The binder covers a patch on a VOC family protein from Pseudomonadota, made up of a short helical stretch, the loops around it and the adjacent strands. The patch is largely nonpolar, with an arginine projecting from the helix. The binder is a 121-residue nanobody (VHH), numbered sequentially along its chain rather than by an antibody scheme. All structures and binding outcomes described here come from computation, not from measurement.

Target sequence: MPEPQAHFGAVIFAKDLQRLAQFYEQVIGLSRQQGAADHVLLAGPGFELVIHAIPARIAAGIVITTPPERRSETPIKLFFNVASLQAARETAQRLGGDIVADEQGWLIRGARVCDGLDPEGNVLQLRQHPA

Starting binder sequence: QVQLVESGGGSVQAGGSLRLSCAASGVTSGITDMGWFRQAPGKQREFVAAILINYKPIYYADSVKGRFTITRDNAKNTMYLQMDSLKPEDTAVYYCNAMDSREGVPDKEYWGQGTQVTVSS

Co-folded model of the target and the binder:
């Protein structure tokens, strides 16, 4: 059992569990771990992300548009480091999300930073560090 | 084994406010989430708002976001729906709902009897 536990993590509640989990798995490059019927566990270096299903009867009453509207009531933005903003942006578009173009981003200590949306309208940020 | 009783319905003019209450009694310790649904004459019951227990998220239907606020008083086992800026389209019977979805226990869903809300032009 000796895998180290993550030092931090987040939980995202999803209307469409598998679609949202696929976005984070493929756009960010997180590793899918053993989960359950009502959640998917994704892991990165020192980090765990749980995608957790919204109860079905509540989820049925939630409408997510295509493209998704930004969820404005959530004052938290997760960020992730990625090897390539370009590759992540292409994958995000294919999977129903969006990462803004480099021209709409900025720099933090040399890393290129771009915000975006996952397929359910949660705001996230991606960072690409110099090679 | 959970009973839900709604109160606070009534008639108001458009632009007005009402506050609904839902008191839960019986074996309430297993409830995992509570919510409000509504049904207008001739329409299907629709989701309005929900609160998942123990600091989990709150959800609203798009049609009520910014106008309705759901809260819960854990000490009183009572859920509230504050309805502001009411519109004639909000006219419906409002039902309190609770779910026990604990792991390892069959799901149980509970409904109140409903309370009428009427919003006139």
């Amino acid at each position: 059992m000796p895998e180290p536990q993550a030092h931090f993590g987040a939980v995202i509640f999803a209307k469409d569990l598998q679609r949202l989990a696929q976005f984070y798995e493929q756009v960010i490059g997180l590793s899918r771990q053993q989960g359950a019927a009502d959640h998917v566990l994704l892991a990165g270096p020192g980090f765990e992300l749980v995608i957790h299903a919204i109860p079905a009867r509540i989820a049925a009453g939630i409408v997510i548009t295509t493209p998704p509207e930004r969820r404005s009531e959530t004052p938290i933005k997760l960020f992730f480091n990625v090897a390539s903003l370009q590759a992540a942006r292409e994958t995000a578009q294919r999977l129903g999300g969006d990462i803004v173009a480099d021209e709409q981003g900025w720099l933090i200590r040399g890393a290129r930073v771009c915000d975006g949306l996952d397929p359910e309208g949660n705001v996230l940020q991606l960072r690409q560090h110099p090679a | 084994q959970v009973q839900l009783v709604e109160s606070g319905g009534g008639s108001v003019q458009a632009g007005g406010s009402l506050r609904l209450s839902c008191a839960a009694s019986g074996v309430t310790s297993g409830i995992t989430d509570m919510g409000w649904f509504r049904q207008a004459p001739g329409k299907q019951r629709e989701f309005v708002a929900a609160i998942l227990i123990n600091y989990k998220p709150i959800y609203y239907a798009d049609s009520v976001k910014g106008r309705f606020t759901i809260t819960r008083d854990n000490a009183k086992n009572t859920m509230y729906l504050q309805m502001d800026s009411l519109k004639p389209e909000d006219t419906a019977v409002y039902y309190c709902n609770a779910m026990d979805s604990r792991e390892g226990v069959p799901d149980k869903e509970y409904w109140g009897q409903g309370t009428q809300v009427t919003v006139s032009s």

In the starting design, four binder residues surround target R57: D33 (CDR1) and E109 (CDR3) form salt bridges with it, N97 (CDR3) hydrogen-bonds to it, and M99 (CDR3) lies against it. Binder F47, in the framework, rests on target I58 and G61. From CDR2, A50 meets target I58, L52 meets P55, P57 meets F13, and Y59 spans I54, I58 and I62. Binder E103 sits near the like-charged target D38. Every change is made in the binder, and each variant is built on and compared with the reference, the best design up to that point.

The Y55→H variant seems, in the model, to bind the target about as strongly as the reference. Neither the tyrosine nor the smaller histidine keeps a steady target contact from this CDR2 position, so there is apparently little to gain or lose. The change is not kept.

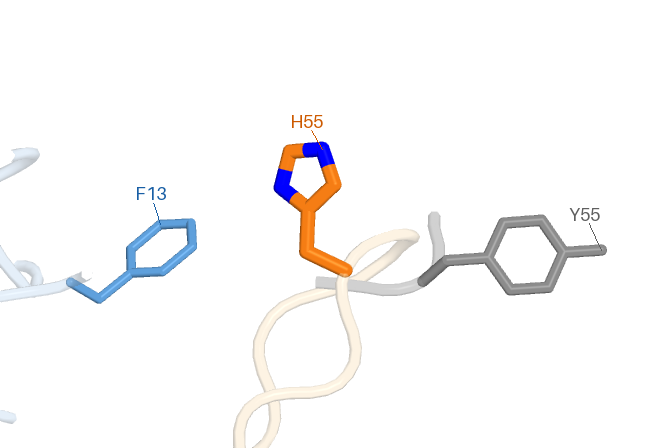
Y55→H beside target F13, with the old side chain in gray, the new one in orange and target residues in blue. Dashes in these pictures mark polar contacts in a single prediction; a bond that most other predictions lack is treated as absent in the text.

The CDR3 change M99→E is predicted to leave binding as it is. Glutamate lies against target R57, as methionine does, and adds a salt bridge to it. Binder D33 also gains contact with target P55, and binder N97 with R57. With two carboxylates already on this arginine, a third may only repay the cost of shedding its water. M99 stays.

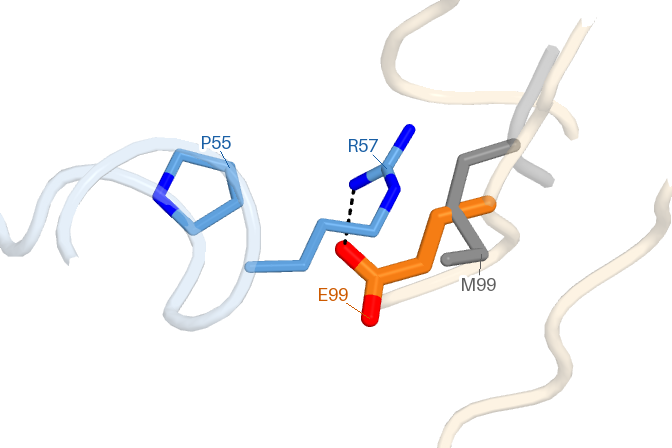
M99→E with target P55 and R57.

Under the A98→W variant, interaction with the target is expected to be disfavored. This CDR3 alanine only grazes target R57, and with tryptophan the model finds no reliable placement for the binder. The large indole may disturb the neighboring N97 and M99, although the uncertain structure cannot confirm this.

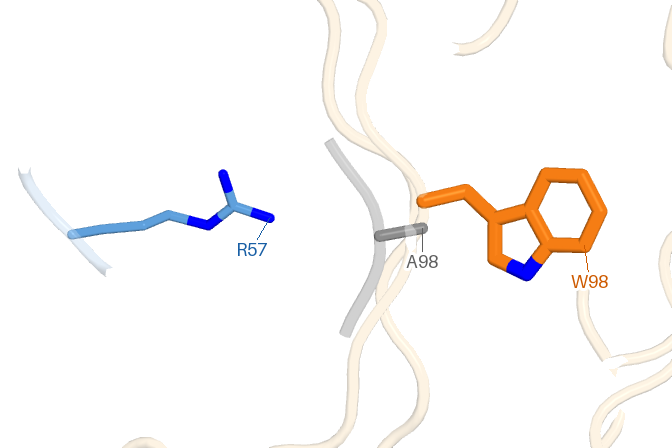
A98→W with target R57.

The variant combining D33→G and E109→N appears to bind less strongly than the reference, as modelled. Both salt bridges to target R57 depend on the carboxylates removed here, and the binding geometry becomes uncertain. Lost charge pairing is a likely cause, but it cannot be apportioned between the two changes.

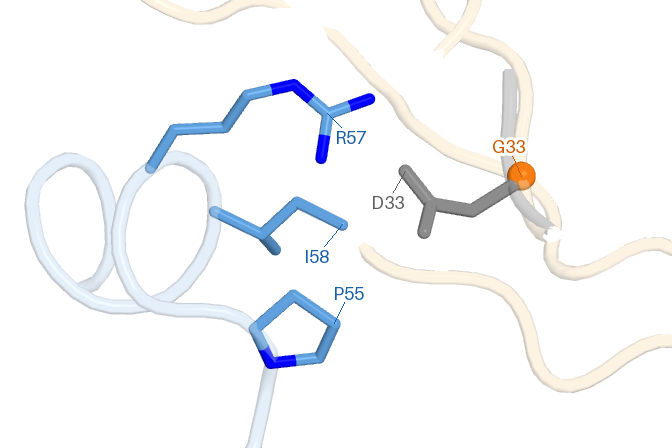
D33→G with target P55, R57 and I58, the variant overlaid on the earlier design's pose.

Together, D33→Q in CDR1 and P57→Y in CDR2 weaken predicted binding. Glutamine can hydrogen-bond but lacks the charge that pairs with target R57, while tyrosine puts a much larger ring where proline meets target F13. No dependable complex emerges, and either change could be responsible.

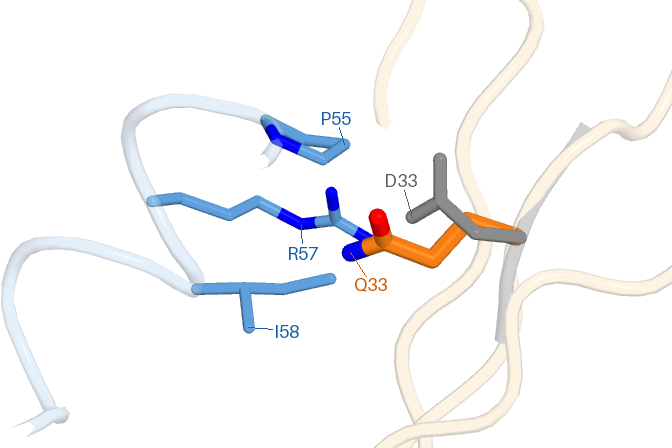
D33→Q with target P55, R57 and I58, the variant superposed on the earlier design's pose.

With D33→Y alone, the computed interaction is disfavored. A bulky neutral ring replaces the short acid that pairs with target R57, and the binder's position is left unresolved. This single change suggests that the site needs the charge of aspartate, its small size, or both.

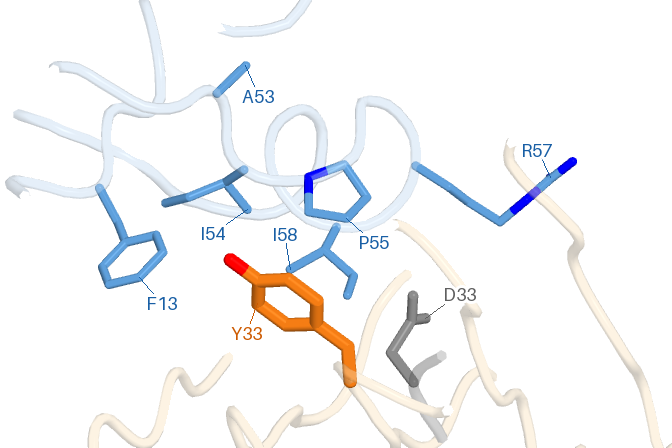
D33→Y with target F13, A53, I54, P55, R57 and I58.

The E109→R variant is predicted to bind less strongly than the reference. It replaces a salt-bridge partner of target R57 with a second positive charge, and the model again cannot settle on an arrangement. Repulsion in place of attraction is the simplest reading.

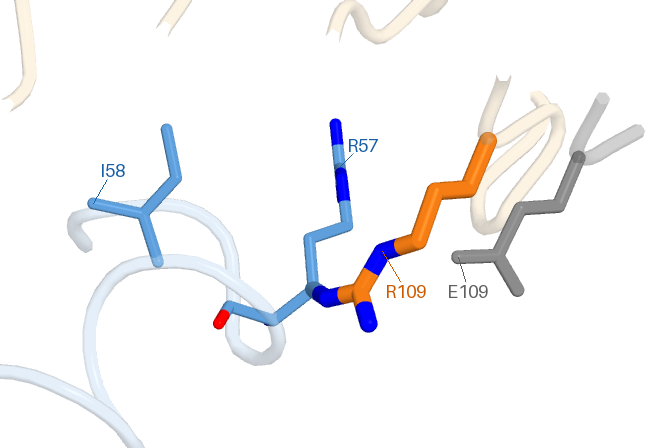
E109→R with target R57 and I58.

Pairing P57→I in CDR2 with M99→Y in CDR3 weakens modelled binding. Proline contacts target F13 and methionine contacts target R57 in the reference, whereas the variant's interface is too uncertain to read. A rigid tyrosine may fit beside the arginine less easily than a flexible methionine, but the effects of the two changes are not separated. The starting design remains the reference.

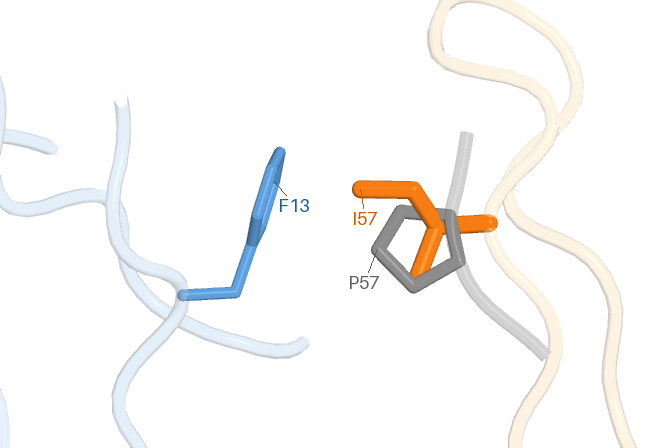
P57→I with target F13.

Under the variant carrying Y55→H and Y59→F, both in CDR2, interaction is predicted to be strongly favored. F59 keeps the tyrosine's contacts with target I54, I58 and I62 and also reaches target F13. H55 now lies against F13 as well. Removing the hydroxyl plausibly lets the ring settle into a nonpolar site without burying a polar group. Since Y55→H alone makes no difference, the gain points to Y59→F or to cooperation between the two, but Y59→F is not tested by itself. Both changes enter the reference.

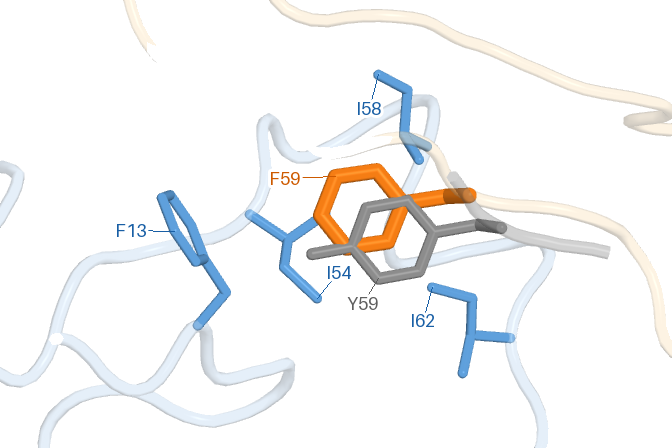
Y59→F with target F13, I54, I58 and I62.

The F59→L variant seems to bind less strongly than this reference in the prediction. Leucine still touches target I54, I58 and I62 but no longer reaches F13, and binder framework residue F37 loses a contact with target R57. The shorter side chain probably underfills the site.

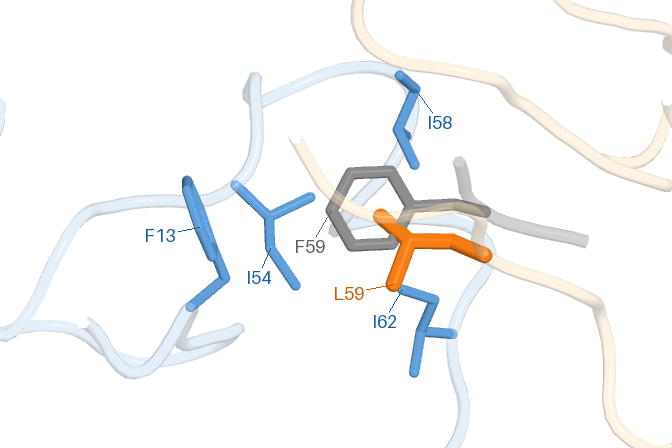
F59→L with target F13, I54, I58 and I62.

The CDR2 change L52→V greatly weakens predicted binding. In the current reference, leucine spans target F13 and P55; valine, one carbon shorter, retains only P55. Reach toward F13 appears to matter here, beyond nonpolar character alone.

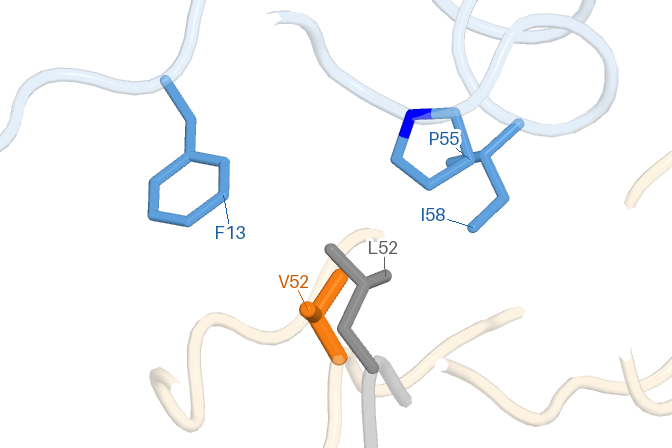
L52→V with target F13, P55 and I58.

Under F59→M, the modelled interaction is strongly disfavored. Methionine touches the same target residues as phenylalanine (F13, I54, I58 and I62), so the contacts do not explain the drop. Taken with the leucine result, it suggests a preference for a flat, rigid aromatic ring that a flexible chain cannot satisfy merely by reaching the same partners.

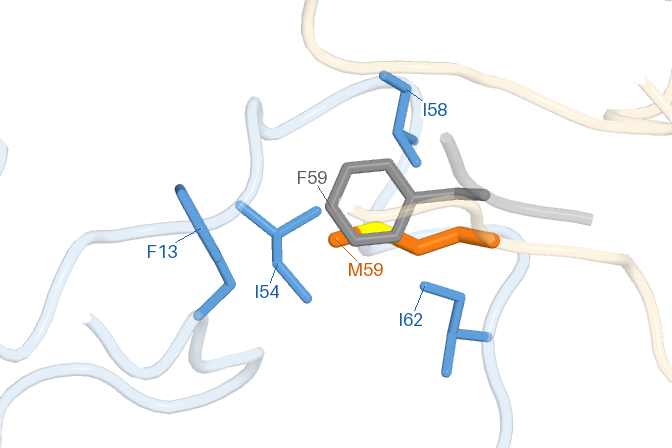
F59→M with target F13, I54, I58 and I62.

The variant with D33→W and N97→E is computed to bind far less strongly than the reference. It replaces two polar partners of target R57, one forming a salt bridge and the other a hydrogen bond, and yields no trustworthy structure. The new acid at position 97 evidently does not rescue the design, though its own effect cannot be separated from that of the bulky tryptophan.

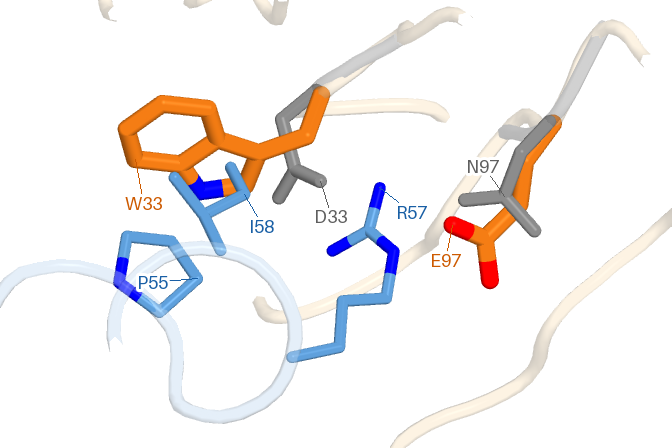
D33→W and N97→E with target P55, R57 and I58, the variant overlaid on the earlier design's pose.

The CDR3 change D100→S strengthens predicted binding. Neither residue contacts the target steadily, but binder D33 gains packing against target P55 and I58. The effect is presumably indirect: removing a charge from an acid-rich loop may alter its conformation and let the binder sit closer to the helix. S100 is carried forward.

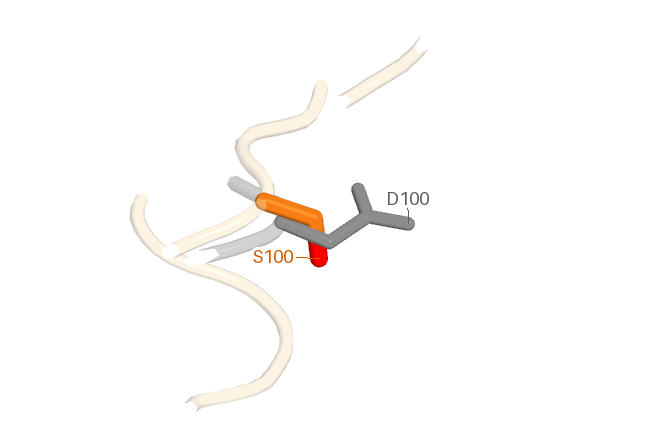
D100→S, with no target residue near enough to be drawn.

With P57→V in CDR2, interaction is expected to be favored. Valine and proline both rest on target F13, so the contact partner offers no explanation. Valine may present a better-fitting nonpolar surface or relax the backbone constraint of proline. The earlier isoleucine and tyrosine at this position each came with a second change and in another background, so they set no firm size limit. V57 joins the reference.

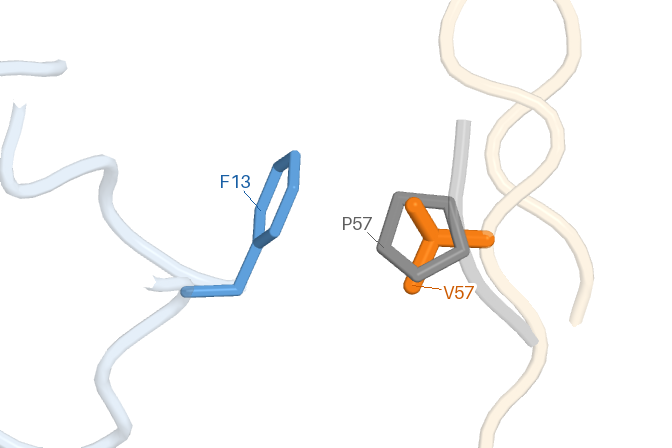
P57→V with target F13.

The M99→D variant appears, by prediction, to bind less strongly than the reference. Aspartate keeps contact with target R57 and adds a salt bridge, and binder E109 gains packing on that arginine, but binder D33 loses its contact with target P55. As with glutamate, an extra salt bridge brings no net benefit. The shorter acid may crowd the existing carboxylates, although the two acids are assessed in different backgrounds. M99 is retained.

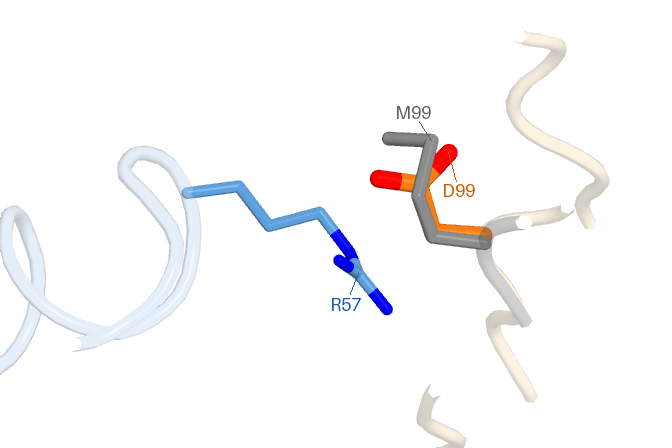
M99→D with target R57.

The best design overall carries Y55→H, P57→V, Y59→F and D100→S. It is predicted to bind far more strongly than the starting design, and its interface is modelled with confidence.

Final binder sequence: QVQLVESGGGSVQAGGSLRLSCAASGVTSGITDMGWFRQAPGKQREFVAAILINHKVIFYADSVKGRFTITRDNAKNTMYLQMDSLKPEDTAVYYCNAMSSREGVPDKEYWGQGTQVTVSS

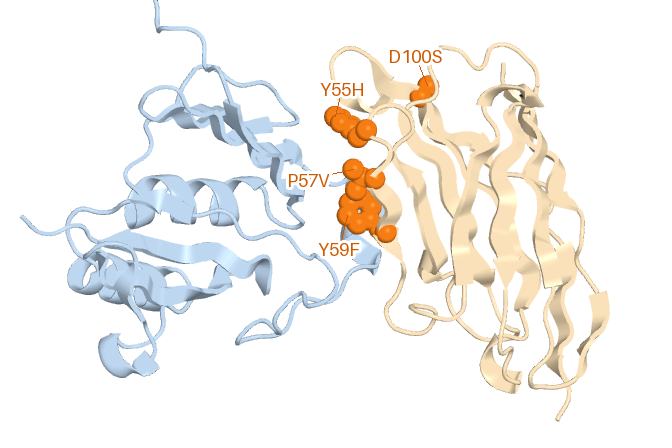
The whole final complex, with the target in pale blue, the binder in pale orange and the side chains that differ from the start as orange spheres.

The predictions favor a binder that serves two features of this target. The first is R57, held by salt bridges from binder D33 and E109, a hydrogen bond from N97 and packing from M99. Every variant that replaces either acid fares worse, while a further acid at position 99 is at best neutral. Position 33 appears to suit a short acidic side chain, which also fits against target P55 and I58.

The second is the nonpolar surface formed by target F13, I54, P55, I58 and I62. Here the predictions favor phenylalanine at binder position 59, leucine rather than the shorter valine at 52, and valine over proline at 57. All three touch target F13, as does binder H55, which also meets target H52 in the final design but shows a benefit only as part of the pair with F59. Binder F47 and A50 cover target I58, though neither is varied. Just outside the interface, serine is preferred to aspartate at binder position 100. On this evidence, the changes to avoid are a bulky ring at 33 or 98, a positive charge at 109, an aliphatic substitute for the ring at 59, and any shortening that gives up contact with target F13.